The target is a DUF4911 domain-containing protein from a Bacillota bacterium.

Target sequence: MSKDSNKTLYRGEAEILLSVEMSYVAPLKAFLEAEEGLFFMRVNETDKHVRLLIPREEETRARRFLRDLQKIIPFKIVSVNKSIPLN

Starting minibinder sequence: PNISKEDLATFNAFLPLLKIVLRFADNTSSKRTKAYYQRLAEILVKATVEQFSKNPKLMQELKDLIEEEGNEDALASFKKFAAEQQ

Folding the sequences together gives this model.
Amino acid sequence: MSKDSNKTLYRGEAEILLSVEMSYVAPLKAFLEAEEGLFFMRVNETDKHVRLLIPREEETRARRFLRDLQKIIPFKIVSVNKSIPLN
Amino acid sequence: PNISKEDLATFNAFLPLLKIVLRFADNTSSKRTKAYYQRLAEILVKATVEQFSKNPKLMQELKDLIEEEGNEDALASFKKFAAEQQ
């Protein structure tokens, strides 16, 4: 527990951190929720980041979806982290 | 009007985005790209109607924007989702 409550990744998940102004969180959420089962979204107001958890096998599709959304919502992809594969 | 600052900020984020999305849908010759932006417009209209259906002034602003842009699919979506809120 070296930092924040948002550091934990479950096996089989990827984490994408977005930097976005808080006024755009609601429209972003609406778009992400329309893709049922792809994104789990949490907002970190301390860092002003939006944390997305994605099934690991869907990472490529999720990143493409996000890059297309960037054309209309001004956010940045800050980092992409993967759970460590063990097998 | 008894709208929270957060709700008003949300509404003011939805409408400019909807305007941009509708214009992208109308200014492309690609059927695939048009279908993509029409889907995004439907998502924005649904979310806005669901959040603000009890505010007649904001609902009228949403309807006026859609009518001004002249997008028939978005207007149909507005009417459908508004009826679902009754």

All structures and binding effects here are computed predictions, not measurements.

The first mutant of the binder carries L17→T + F24→K + A25→K, which on this prediction would make binding stronger. All three sites lie in helix 1. L17 rests against target Y24, P27 and I73, whereas the smaller threonine only grazes that area. F24 meets target I72, and the lysine reaches target K71 as well, presumably through its long hydrocarbon stem. Position 25 has no lasting contact either way. Binder I20 also gains target I72, and binder L44 gains target P27. No single mutation can take the credit, and all three pass into the reference, the best design so far.

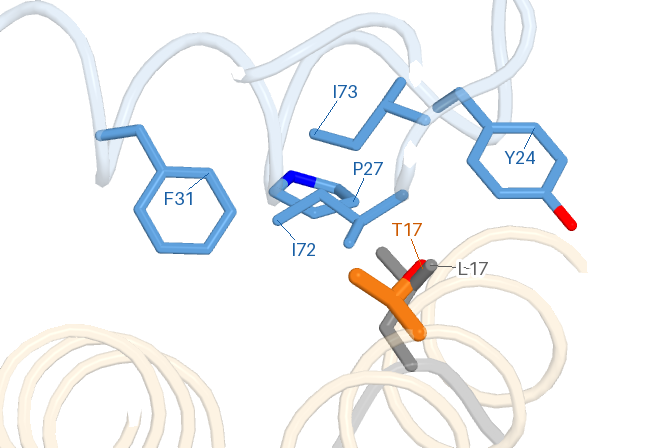
L17→T is shown near target Y24, P27, F31, I72 and I73, with the old side chain gray, the new one orange and target residues blue. Here and below, any dashes link polar atoms that lie close in one sampled model; the text follows the consensus of the predictions, so the two can differ.

With F11→Y + T17→L + K25→A present, the binder's hold on the target is predicted to loosen. Positions 11 and 25 stay clear of the target. The restored leucine lies against target P27, I72 and I73, but binder A13, K24 and L44 lose target S23, K71 and P27, respectively. A larger residue at 17 may gain its own packing at its neighbors' expense. The reference is unchanged.

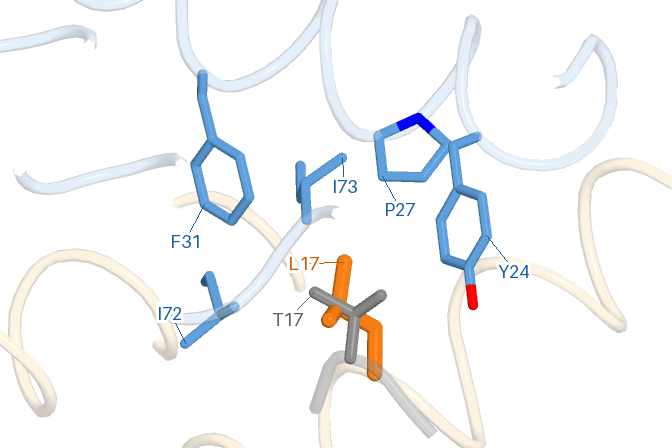
T17→L is shown with target Y24, P27, F31, I72 and I73.

In the F14→D + I20→Y mutant, predicted recognition of the target is far poorer than in the reference. Binder F14 covers target A26 and P27, a nonpolar patch that the short, charged aspartate hardly reaches. The tyrosine keeps target I72, but binder K24 loses target K71 and I72. New contacts from binder T10, T17 and Y37 do not compensate. Both the lost ring at 14 and crowding at 20 are plausible causes.

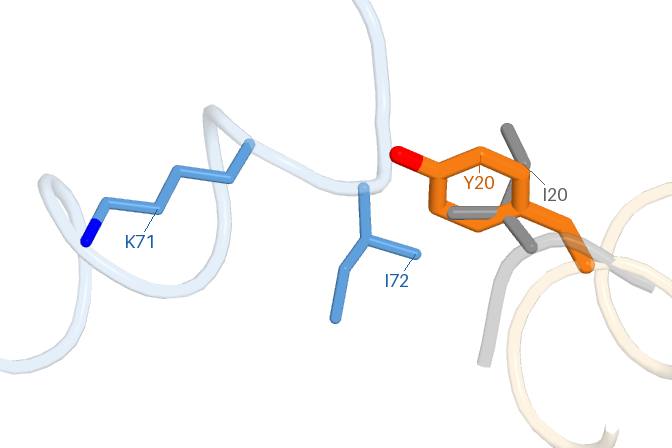
I20→Y is shown beside target K71 and I72.

Assuming the binder acquires A9→T + A13→F + L40→I, the complex is expected to be much less stable. In the reference, binder A9 brushes target S23, A13 fits against target S23 and Y24, and L40 in helix 2 meets target F31. The mutant cannot be placed reliably on the target, so its contacts are unknown. A ring may be too large for the alanine's space, or the branching of isoleucine may fit poorly at 40.

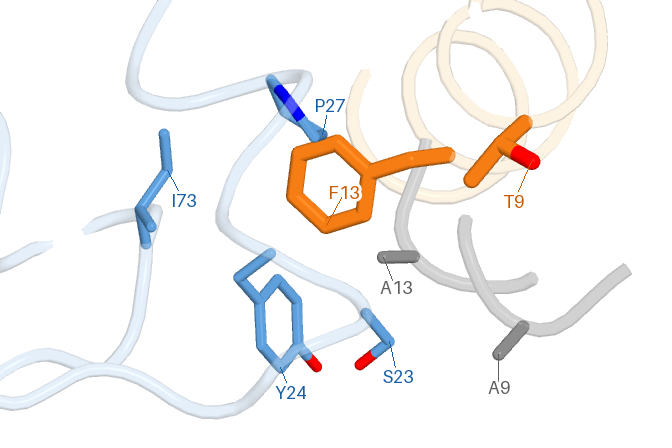
A13→F and A9→T are shown with target S23, Y24, P27 and I73.

The A9→E + I20→K + A74→G mutations are roughly neutral with respect to predicted affinity. Position 9 still skims target S23, and position 74 in helix 4 is off the interface. Lysine takes over the contact of I20 with target I72, suggesting that its methylene groups can stand in for an aliphatic side chain. With no clear gain, the reference stays.

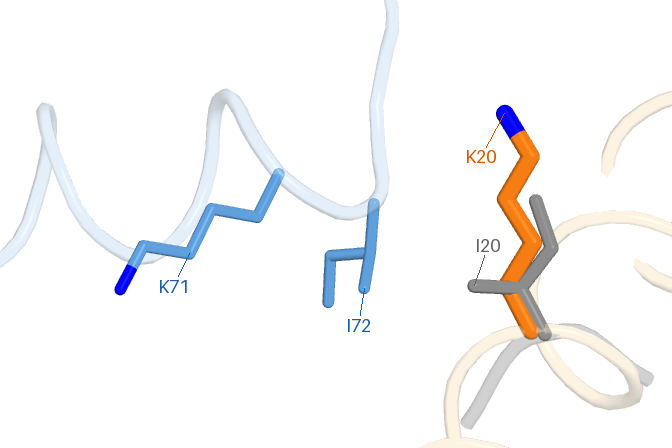
I20→K is shown beside target K71 and I72.

All told, the A9→K + T17→I + I20→K mutant is predicted to bind more weakly. K9 settles against target S23, I17 against target Y24, P27 and I73, and K20 against target I72, so closer contact is not enough. Since the previous mutant tolerates K20, suspicion falls on the other mutations, especially T17→I, which resembles the earlier return to leucine.

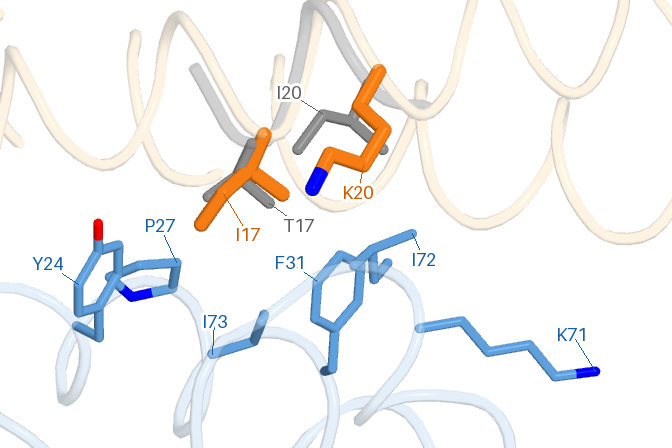
T17→I and I20→K are shown with target Y24, P27, F31, K71, I72 and I73.

On this prediction, R32→I + L58→V + A82→V would make binding weaker. These sites, in binder helices 2, 3 and 4, have no steady contact with the target before or after, so contacts do not explain the loss. Each new residue is β-branched, which might destabilize the helices.

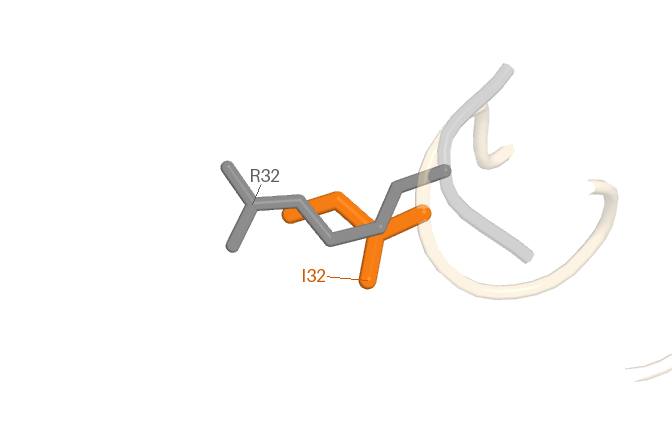
R32→I is shown, with no target residue near enough to draw.

Provided T17→S + Y36→F are present, the binder's modelled hold stays about the same. Serine, like threonine, only skims target Y24, I72 and I73. In helix 2, Y36 grazes target D68, while phenylalanine rests on target F65 and D68. Binder K24, however, loses target I72. These shifts may offset one another, and a small residue again appears acceptable at 17. Neither mutation is kept.

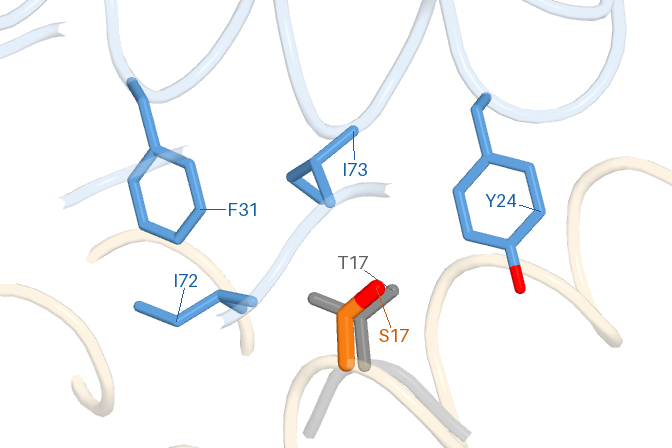
T17→S is shown with target Y24, F31, I72 and I73.

In the T10→L + I20→W + L40→Y mutant, computed recognition is far poorer than in the reference. Position 10 remains marginal, W20 keeps target I72, and Y40 extends from target F31 to I72. Binder T17 gains target F31, but A13 loses target Y24 and K24 loses target K71 and I72. The same loss at K24 accompanies tyrosine at 20, suggesting that large rings there displace the neighboring turn of helix 1.

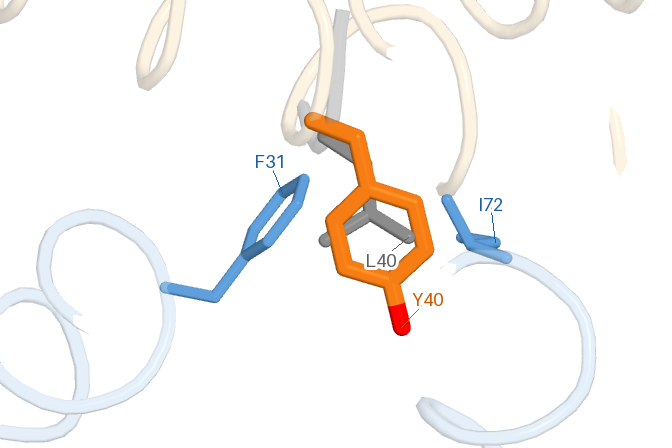
L40→Y is shown with target F31 and I72.

If the binder acquires A9→K + K46→R, the complex is expected to be about as stable as before. Like alanine, K9 hardly touches target S23, and position 46 in helix 2 stays out of contact. The reference stands, and the tolerance of K9 points further to T17→I as the liability in the earlier mutant containing both.

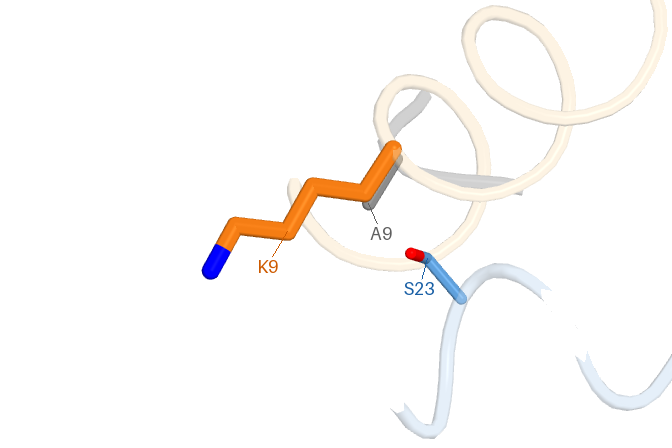
A9→K is shown beside target S23.

The A13→W + I20→S + V21→Y mutations sharply reduce predicted affinity. In the reference, A13 lies against target S23 and Y24, while I20 and V21 share target I72. No dependable bound arrangement emerges for the mutant. Added bulk at 13 or 21 and lost nonpolar surface at 20 could each contribute.

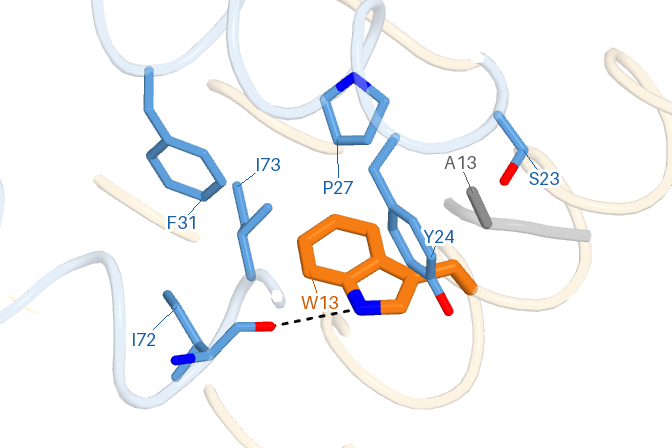
A13→W is shown with target S23, Y24, P27, F31, I72 and I73.

All told, the K19→R + I20→K + D26→R mutant is predicted to bind much as the reference does, and it is not adopted. Positions 19 and 26 in helix 1 make no lasting target contact. K20 again preserves the packing against target I72, which binder T17 now joins without evident benefit.

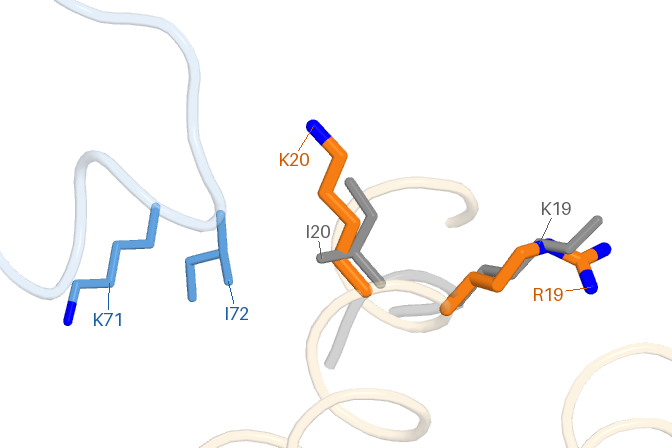
I20→K and K19→R are shown with target K71 and I72.

On this prediction, A9→H + V21→Q + L44→M would make binding far weaker. Position 9 has been permissive, but V21 supplies nonpolar contact with target I72, and L44 with target P27 and F31. The mutant's placement is too uncertain to reveal new contacts. The polar glutamine and the more flexible methionine are the likelier causes, though neither is tested alone.

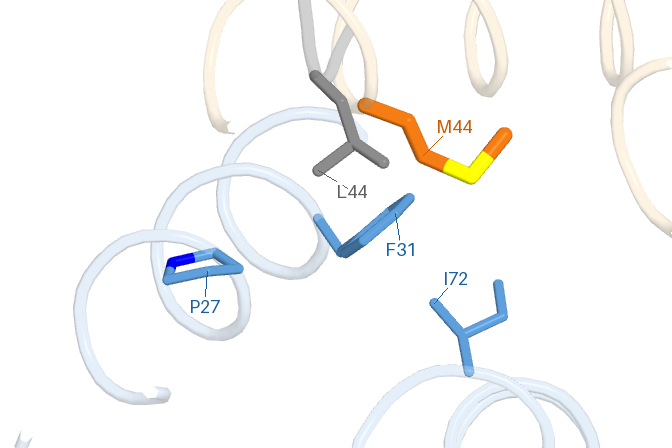
L44→M is shown with target P27, F31 and I72.

With K24→S + L40→I + L44→F in place, the binder's hold is expected to loosen greatly. In the reference, both leucines meet target F31, and K24 lies along target K71 and I72. Again the mutant has no reliable placement. Reshaping both leucines may spoil the fit around the target's ring, and serine is probably too short to replace the lysine.

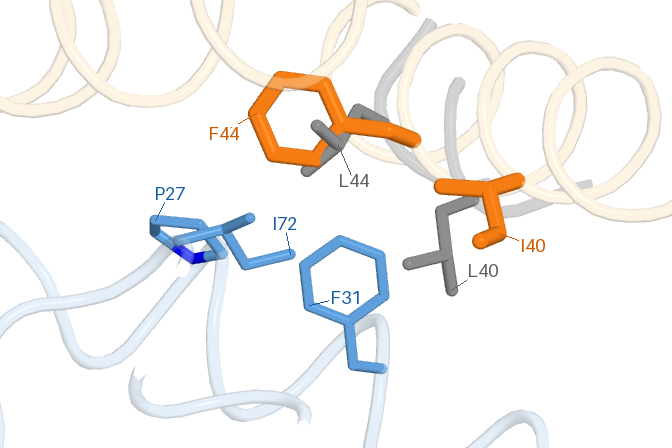
L44→F and L40→I are overlaid on the reference pose, with target P27, F31 and I72.

In the I43→V + Q51→F mutant, predicted recognition is about equal to that of the reference, which is retained. Valine keeps the contacts of I43 with target A30, F31 and A34, so a slightly shorter aliphatic residue seems sufficient. Further along helix 2, F51 rests on target A26, which glutamine only brushes, and binder T17 gains target F31, without a net advantage.

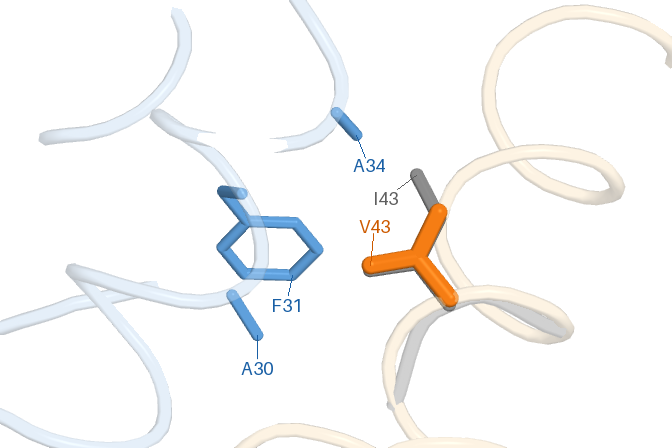
I43→V is shown with target A30, F31 and A34.

Assuming the binder acquires P16→L + N55→F, the complex is predicted to be more stable. Neither original residue has a steady target contact. L16 merely grazes target Y24, and F55, in a loop, stays away. Binder T17 gains target F31 while L44 loses target P27, so contacts explain little. Removing a proline restores a backbone hydrogen-bond donor and may steady helix 1, but that effect cannot be separated from N55→F. Both mutations enter the new reference.

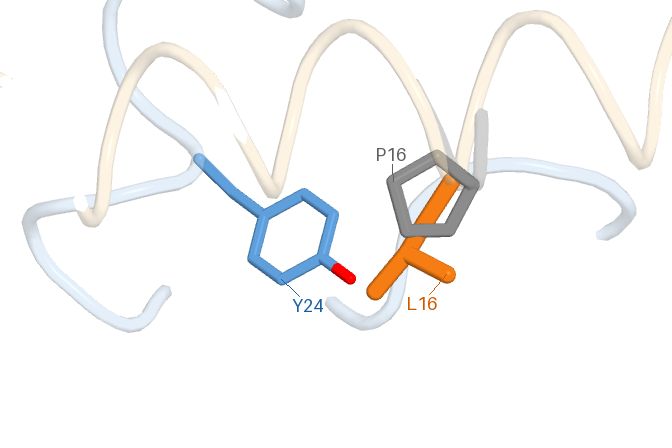
P16→L is shown beside target Y24.

The A13→Y + Y36→N mutations reduce predicted affinity relative to this reference. Y13 retains target S23 and Y24, and binder T17 and L44 gain target P27. N36 still brushes target D68 but loses the light touch on target L69. The contacts give no clear cause, although the result agrees with the earlier mutants bearing rings at 13.

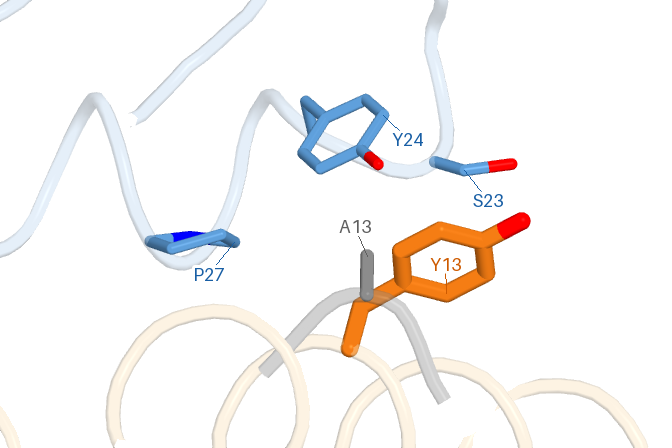
A13→Y is shown with target S23, Y24 and P27.

All told, the A9→S + I20→V mutant is expected to bind about as well as the reference, which stays. Serine skims target S23 as alanine does, and valine preserves the nonpolar contact with target I72 despite its shorter length.

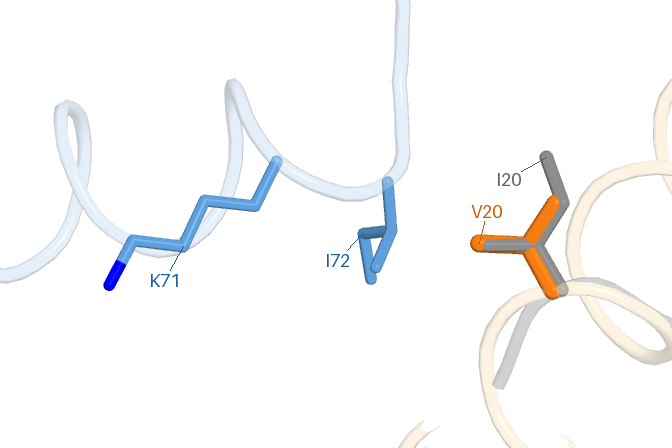
I20→V is shown beside target K71 and I72.

On this prediction, F14→W + T17→I would make binding far weaker. Tryptophan keeps target A26 and P27 and adds a hydrogen bond to the backbone of target S23. I17 adds target Y24 and I72 to the threonine's contacts with target F31 and I73. Yet binder I43 loses target F31, suggesting that extra bulk on helix 1 disturbs the seating of helix 2.

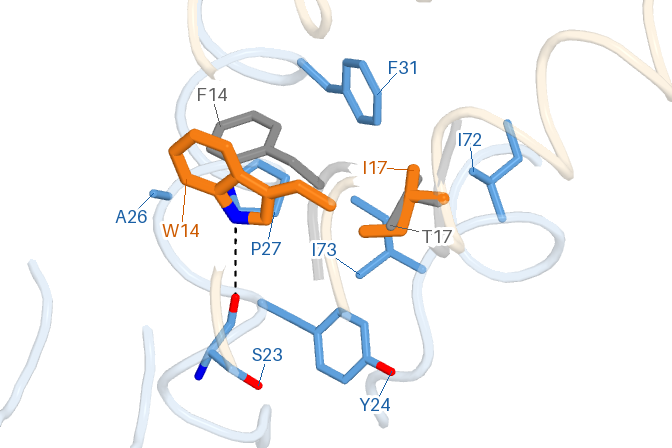
T17→I and F14→W are shown with target S23, Y24, A26, P27, F31, I72 and I73.

The best design overall carries P16→L + L17→T + F24→K + A25→K + N55→F. It is predicted to bind far better than the starting design, and its interface is modelled with confidence.

Final sequence: PNISKEDLATFNAFLLTLKIVLRKKDNTSSKRTKAYYQRLAEILVKATVEQFSKFPKLMQELKDLIEEEGNEDALASFKKFAAEQQ

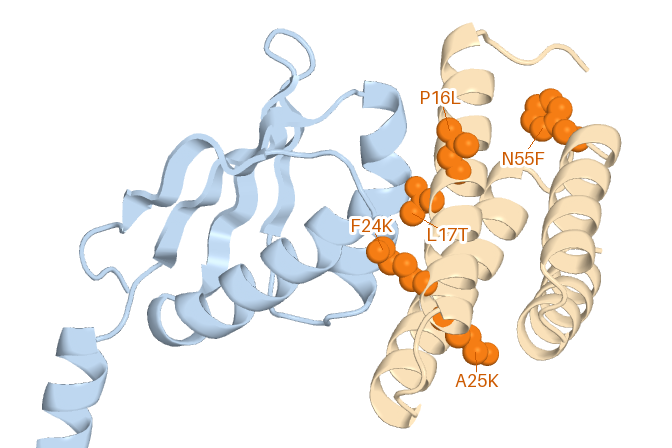
The final complex is shown with the target pale blue, the binder pale orange and side chains that differ from the start as orange spheres.

For this target, the predictions favor a closely fitted, largely nonpolar face on binder helices 1 and 2. Helix 1 does best with alanine at 13 against target S23 and Y24, phenylalanine at 14 over target A26 and P27, and a small residue, threonine or serine, at 17 near target F31 and I73. Binder I20, V21 and K24 gather around target I72, with valine or lysine also tolerated at 20. On helix 2, leucines at 40 and 44 and isoleucine or valine at 43 meet target F31, while binder R39 forms a salt bridge with target E35 that no mutant tests. Binder L16 and F55 are favored as a pair, perhaps through the binder's own structure.

The predictions disfavor mutants with aromatic residues at binder positions 13 or 20, leucine or isoleucine at 17, or replacements of F14, V21, L40 or L44, although each of these is seen only alongside other mutations. Added bulk is best avoided where it wins a local contact but pulls other residues off the target.